A tryptophan in a loop is the most distinctive residue of this site on a bacterial Imm32 family immunity protein. The site also includes a phenylalanine, two strand histidines and a loop rich in acidic residues.

Target sequence: MDKHISIVPYDPTQGIRLLWDDGFIISVQGDHDTVVIQANQAGLLTLARHCLTLAQATVPPGTHLHLDPATDLEDDSIPLILAKIADERSA

Starting minibinder, 87 residues: MEKEKEEFLEKVKPYYELFGYTEKNARRAFKLMVSYKNENGNKATYEDVYDFLKEKLPRYYDSGPSQPAYQLFELMVDFLYDLLKRN

Co-folded model of the target and the binder:
């Protein structure tokens, strides 16, 4: 069964625009070996949506999204960056 | 600070898409502002406030493809600076 997840089409004049699932909870913890992302169902759906937003073909390589501890992640989280890079096969 | 919170939430309503349709992000941004005020009082300059929010809210400061997010960042800087001047 397919799941439909809406994203905002990329418009370079507006930049990355995000949709967040209501009730999202996302916590990011890490040490020098491991990053642990803990999230409720809405938080996991939100992260998937943000990944799909960045994955759009029109989003340039080098584009990144900050998830900030102060507003987006639970207290005591470290900052998280999702970043799009170029296809390595072309370089 | 309930009156100031409502003022902030009303001012940022036009930018809710930039917050992802969540009042949660806006309320947390306000909590960040209150914390800064409690730590610094009214001694901070405009540039001090700007640099603080730049450090804490890089998603909004980042002027890459998201111009509306940068407008919201500037609104938040102005709001916090004004908040520091209130008693």
């Amino acid at each position: 069964m397919d799941k439909h997840i809406s994203i905002v089409p990329y418009d370079p004049t507006q930049g990355i625009r995000l949709l967040w699932d209501d009730g999202f909870i996302i916590s990011v913890q890490g040490d020098h070996d491991t990053v642990v992302i803990q999230a409720n169902q809405a938080g996991l759906l939100t992260l998937a949506r943000h990944c799909l937003t960045l994955a759009q073909a029109t989003v340039p390589p080098g584009t990144h999204l900050h998830l900030d501890p102060a507003t987006d992640l639970e207290d005591d989280s470290i900052p998280l960056i999702l970043a799009k890079i170029a296809d390595e096969r072309s370089a | 600070m309930e009156k100031e919170k409502e003022e902030f939430l009303e001012k940022v309503k036009p930018y809710y898409e930039l917050f992802g349709y969540t009042e949660k992000n806006a309320r947390r941004a306000f909590k960040l502002m209150v914390s800064y005020k409690n730590e610094n009082g009214n001694k901070a300059t405009y540039e001090d406030v700007y640099d603080f929010l730049k450090e804490k809210l890089p998603r909004y400061y980042d002027s890459g493809p998201s111009q509306p997010a940068y407008q919201l960042f500037e609104l938040m800087v102005d709001f916090l600076y004004d908040l520091l001047k209130r008693n």

Every structure and outcome here reflects a computational model's view of the interface, and none comes from a laboratory measurement. Each step makes swaps in the reference, the best design so far. Residues belong to the binder unless marked as the target's.

## Step 1: K24Q+Q67I

K24, in helix 2, lies against target F24, hydrogen-bonds to its backbone and forms a salt bridge with target E74. Loop residue Q67 grazes target Q14. Is the K24Q+Q67I variant predicted to hold on as well as before?

Result: Yes, about as well, so the reference stays. Q24 loses the salt bridge but keeps the contacts with target F24 and bonds to the backbone of target G23. I67 makes no lasting contact. The salt bridge seems dispensable.

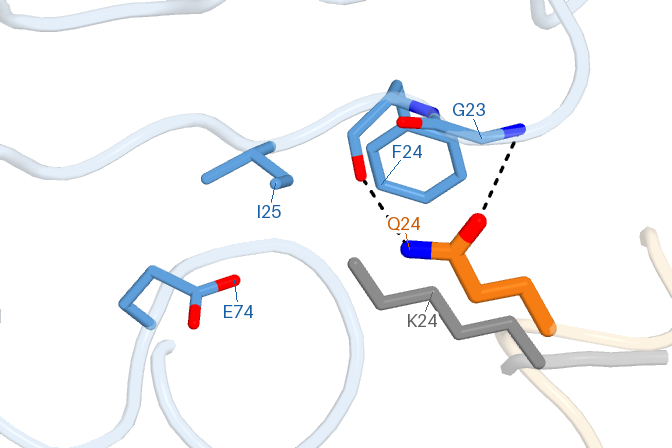
K24Q beside target G23, F24, I25 and E74, with the old side chain gray, the new one orange and target residues blue. Dashes in these pictures mark polar contacts in a single prediction; only those that persist from model to model count as bonds in the text.

## Step 2: N25Q+Y60W

N25, in helix 2, hydrogen-bonds to target D72 and the backbone of target T71. Y60, in helix 4, brushes target D68, T71 and D72. Would N25Q+Y60W set predicted binding back?

Result: No, it is a large advance and becomes the reference. Q25 keeps the bond to target D72 and nestles against target W20, F24 and T71, while W60 makes only light contact. Glutamine's extra methylene may supply useful reach, though neither swap is tested alone.

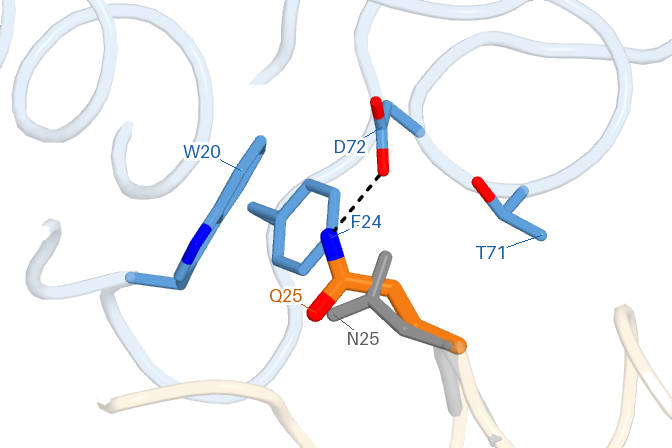
N25Q with target W20, F24, T71 and D72.

## Step 3: Q25S+L57I

Q25 contacts target W20, F24, T71 and D72, and loop residue L57 rests on target T71. True or false: Q25S+L57I is expected to outperform the reference.

Result: False, it is expected to underperform. Both new residues touch target T71, but S25 loses the aromatic contacts and the bond to target D72. Serine is probably too short.

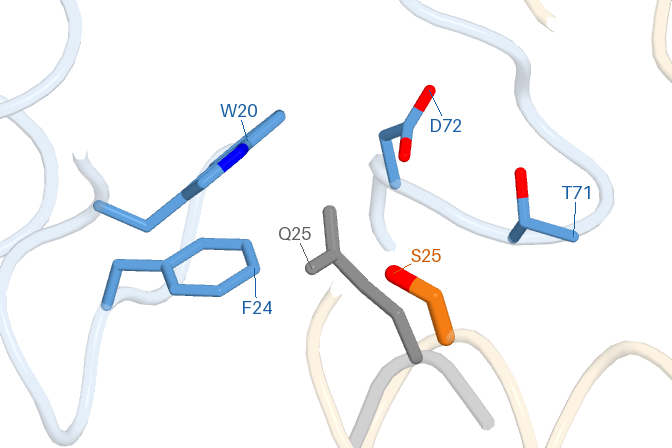
Q25S with target W20, F24, T71 and D72.

## Step 4: Q25E+L57F

The amide of Q25 bonds to target D72, while L57 leans on target T71. In which direction does Q25E+L57F push predicted binding?

Result: Sharply downward. The variant cannot be placed reliably, so its contacts are unknown. Glutamate may be repelled by target D72, and phenylalanine may crowd the same loop.

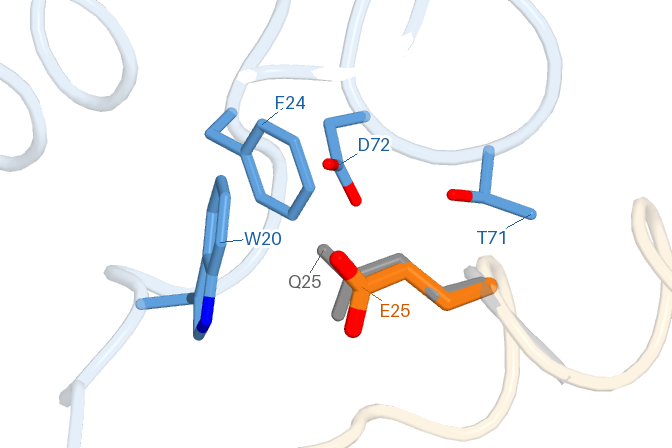
Q25E, laid onto the earlier design's pose, with target W20, F24, T71 and D72.

## Step 5: K31R+G64Q

K31, in helix 2, forms a salt bridge with target D75. G64, in helix 4, has no stable target partner. After K31R+G64Q, how well is this design expected to bind?

Result: Probably better than before, and both swaps carry forward. R31 keeps the bridge, and Q64 stays unengaged. Elsewhere, backbone hydrogen bonds now link E17 to target R17 and R59 to target H66. Arginine may pair better with the carboxylate, or replacing glycine may steady the helix.

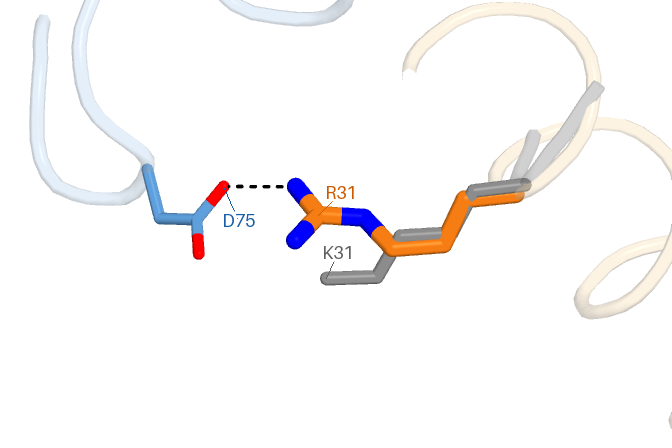
K31R with target D75.

## Step 6: K56R+L57H

K56, in helix 3, skims target D68 and A70. In this reference, L57 only brushes those residues and target T71. Does the K56R+L57H variant hold on as well in the model?

Result: No, its predicted hold is far weaker. R56 stays peripheral and H57 presses on target T71, while P58 and R59 lose their contacts with target D68. A polar ring at 57 may unsettle this stretch, though K56R could contribute.

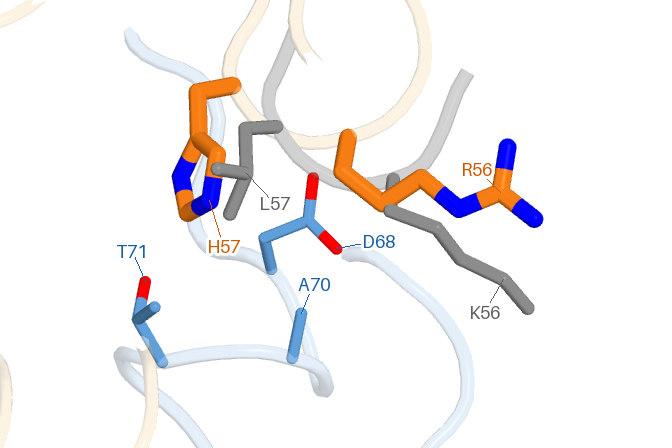
L57H and K56R with target D68, A70 and T71.

## Step 7: P65H+E74L

P65, in helix 4, lightly touches target P12 and T13. The binder's own E74, in helix 5, has no regular target contact. Would P65H+E74L be a setback for predicted binding?

Result: No, more like standing still, and the reference is unchanged. Neither new side chain engages the target, which probably explains the tie.

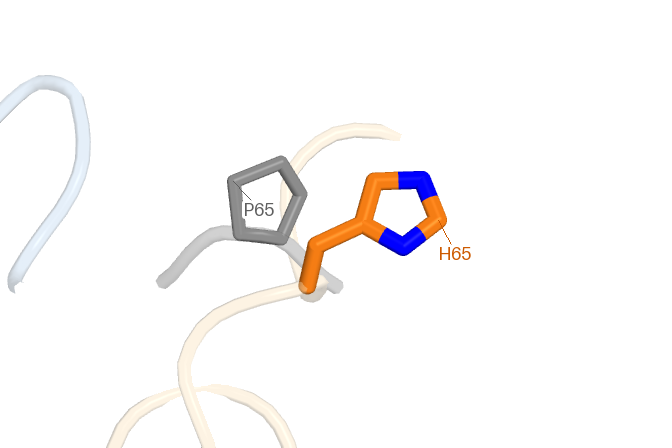
P65H, with no target residue close enough to draw.

## Step 8: R59W+P65Q

R59, in helix 4, lies against target H66, hydrogen-bonds with target H66 and D68, and pairs with the charge of target D72. P65 grazes target P12 and T13. True or false: R59W+P65Q would beat the reference in predicted binding.

Result: False, it would fall short. W59 touches target I16, L18, L65 and H66 and keeps its backbone bond to target D68. Q65 bonds backbone to backbone with target I16. These gains apparently fail to repay the lost salt bridge and the lost bond to target H66.

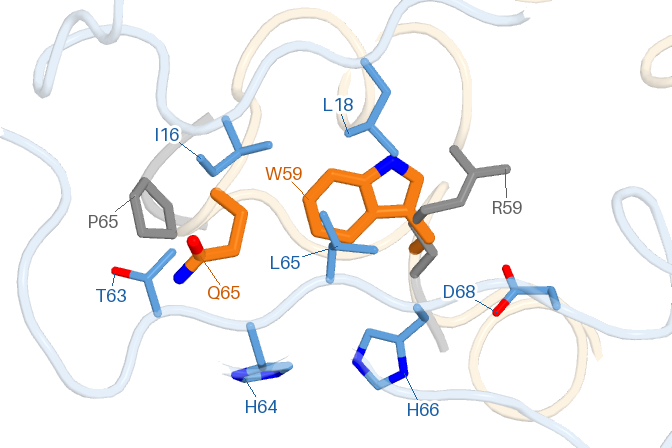
R59W and P65Q with target I16, L18, T63, H64, L65, H66 and D68.

## Step 9: E17F+R31H

E17, in helix 1, makes a backbone hydrogen bond to target R17, and R31 pairs with target D75. Which way does E17F+R31H move computed binding?

Result: Downward. F17 rests against target R17 without the hydrogen bond, H31 loses the salt bridge, and R28 no longer packs against target A70. Short, mostly neutral histidine is probably a poor stand-in for arginine, but either swap could be responsible.

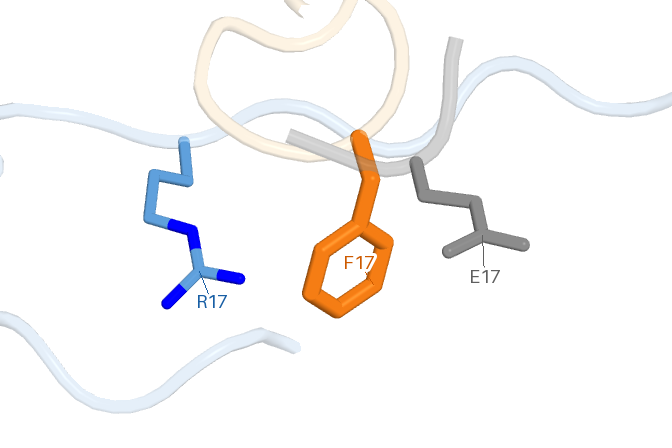
E17F with target R17.

## Step 10: L57F+D62N

L57 skims target D68, A70 and T71, while D62, in helix 4, hydrogen-bonds to target H64. After L57F+D62N, how well is the design predicted to bind?

Result: Probably far less well. F57 settles on target A70 and T71, and N62 loses its hydrogen bond. R28 gains a salt bridge with target E74 but leaves target A70, and R59 stops packing against target H66. The bulky ring may displace its neighbors, and the neutral amide may suit histidine less well.

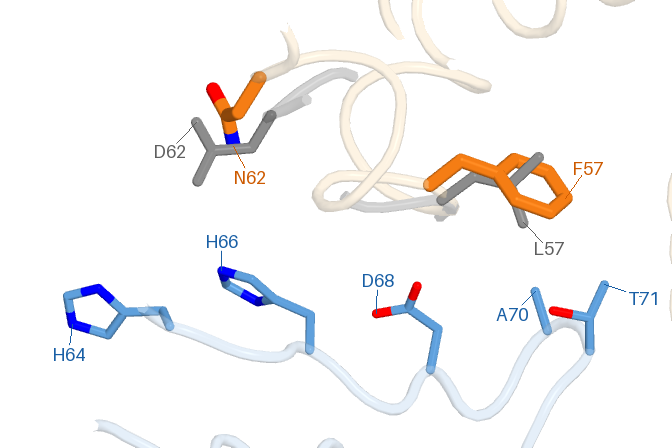
L57F and D62N with target H64, H66, D68, A70 and T71.

## Step 11: K24V+Q25S

K24 engages target F24 and E74, and Q25 spans target W20, F24, T71 and D72. Is the K24V+Q25S variant expected to keep the reference's grip?

Result: No, it is predicted to hold far less well, and no trustworthy arrangement emerges. Serine's short reach is again a suspect, and valine, a poor helix former, may add to the damage.

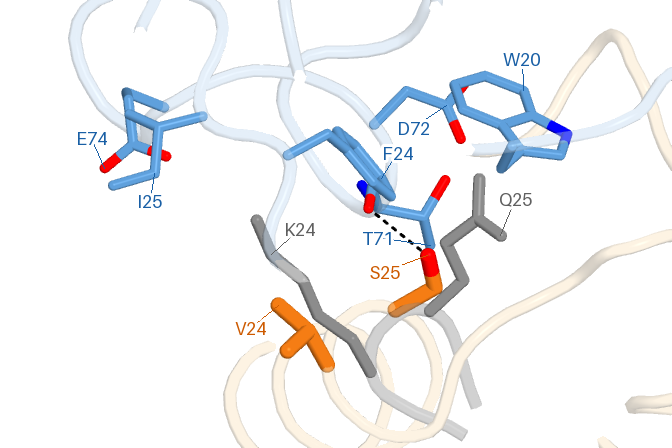
Q25S and K24V with target W20, F24, I25, T71, D72 and E74.

## Step 12: L18K+K24Q

L18, in helix 1, makes a backbone hydrogen bond to target R17. K24 contacts target F24 and E74. Would L18K+K24Q take this binder backward?

Result: Yes, predicted binding worsens. K18 keeps the backbone bond, but this time Q24 has no lasting contact. Since K24Q is tolerated in step 1, a positive charge near target R17 may be the problem, although the reference has also changed since then.

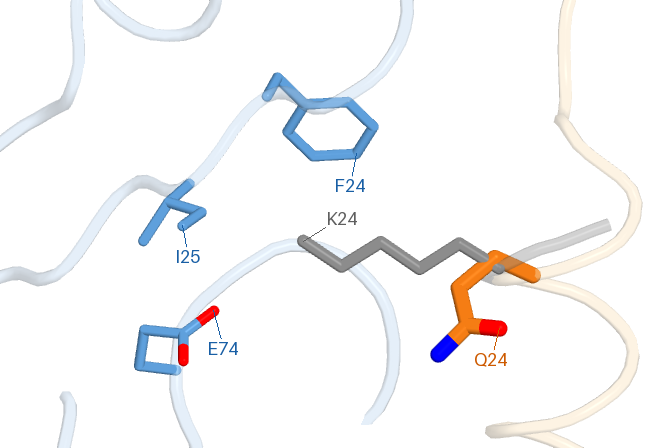
K24Q with target F24, I25 and E74.

## Step 13: K24F+P65T

K24 offers both packing and polar bonds around target F24 and E74, while P65 brushes target P12 and T13. True or false: K24F+P65T would outperform the reference in modelled binding.

Result: False, the two would roughly tie, so the reference stands. The new phenylalanine lies against target F24 without lysine's polar bonds, and T65 grazes target Q14 and I16. Packing may be enough at position 24.

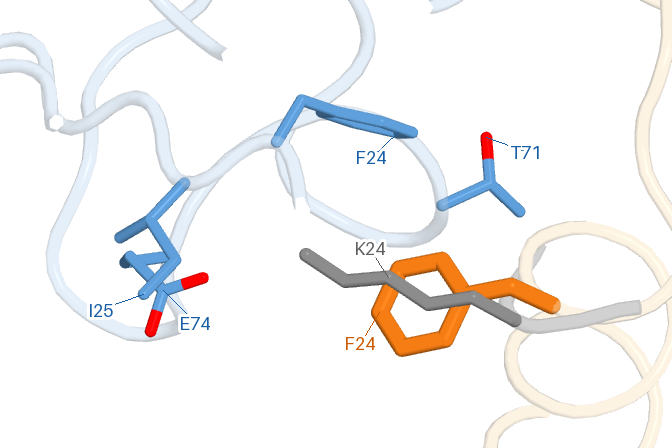
K24F with target F24, I25, T71 and E74.

## Step 14: Y21I+P65H

Loop residue Y21 has no consistent target contact, and P65 only skims target P12 and T13. In which direction does Y21I+P65H push predicted binding?

Result: Upward, making this the reference. I21 just reaches target W20, and H65 is unengaged. E17 gains a salt bridge with target R17 and R59 packs against target L18, while binder L18 loses its backbone bond. The tie with P65H in step 7 points toward Y21I, perhaps acting indirectly through the loop's shape.

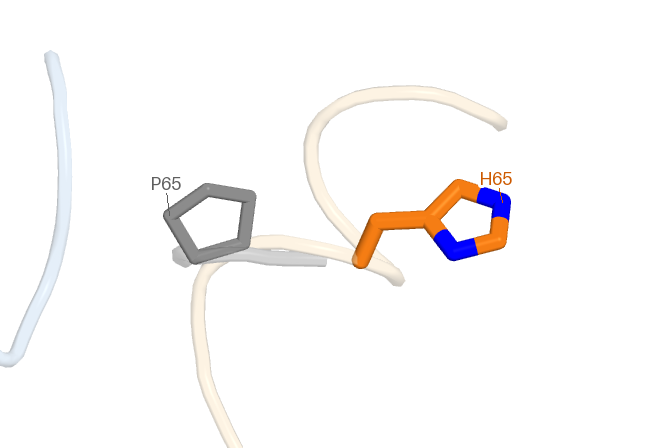
P65H, with the old binder laid onto the new pose and no target residue close enough to draw.

## Step 15: R28L+L57F

R28, in helix 2, hydrogen-bonds to the backbone of target P69, A70 and L73 and forms a salt bridge with target D75. Both R28 and L57 rest on target T71. After R28L+L57F, how well is the design expected to bind?

Result: Probably far less well, and the model finds no dependable placement. Leucine cannot reproduce arginine's polar network, which is a likely cause, but L57F also appears in two earlier steep declines.

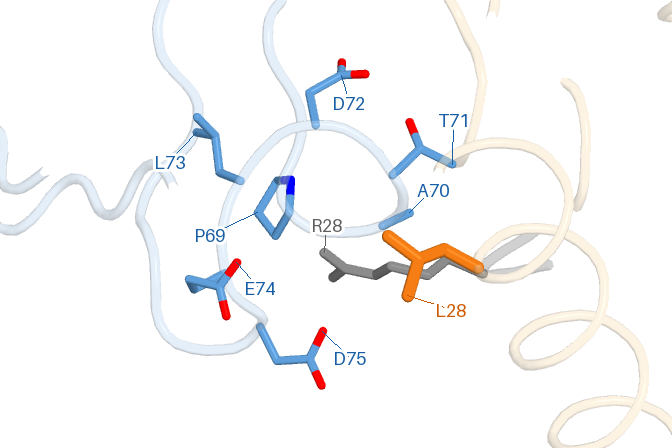
R28L with the target loop from P69 to D75.

## Step 16: L18Y+D62R

L18 now only grazes target R17, and D62 hydrogen-bonds to target H64 and H66. Is the L18Y+D62R variant predicted to hold on as well as before?

Result: No, it holds less well in the model. Y18 remains marginal, while R62 bonds to target H64 but merely lies against target H66. Together with step 10, this suggests that the histidines prefer a carboxylate, though neither step isolates position 62.

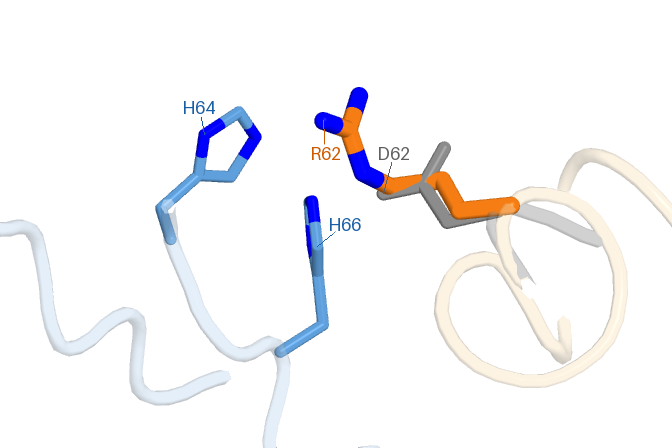
D62R with target H64 and H66.

## The design and its interface

The best design overall comes from step 14 and carries Y21I+N25Q+K31R+Y60W+G64Q+P65H. It is predicted to bind far better than the start, and its interface is modelled with confidence.

Final sequence: MEKEKEEFLEKVKPYYELFGITEKQARRAFRLMVSYKNENGNKATYEDVYDFLKEKLPRWYDSQHSQPAYQLFELMVDFLYDLLKRN

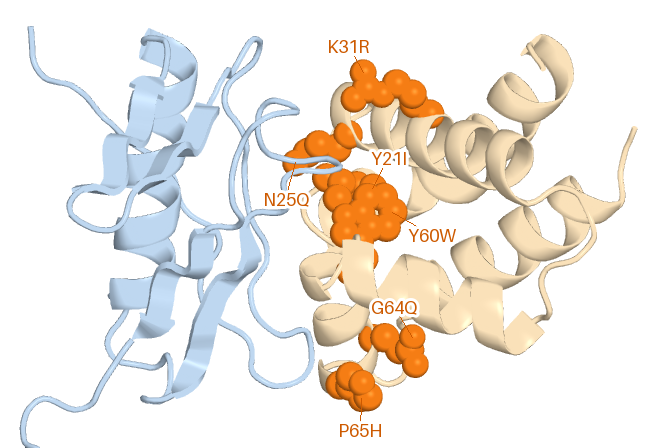
The whole final complex, with the target pale blue, the binder pale orange and side chains that differ from the start as orange spheres.

Because the swaps come in pairs, preferences at single positions are inferences. The predictions favor arginines facing the target's acidic loop: R28 bonding to its backbone, R28 and R31 pairing with target D75, and R59 with target D72. They also favor a long, neutral amide at 25 that reaches target W20, F24 and D72, and acidic side chains at 62 and 17 for the target's histidines and R17 respectively.

Packing completes the modelled interface, with T22 on target W20, L32 on target A70, P58 on target H66 and D68, and L57 and W60 on target T71. Position 65 tolerates change, as does 24 when it still touches target F24. The predictions disfavor a short or acidic residue at 25, rings in place of leucine at 57, and giving up the interface arginines or the acid at 62, even in exchange for more hydrophobic contact.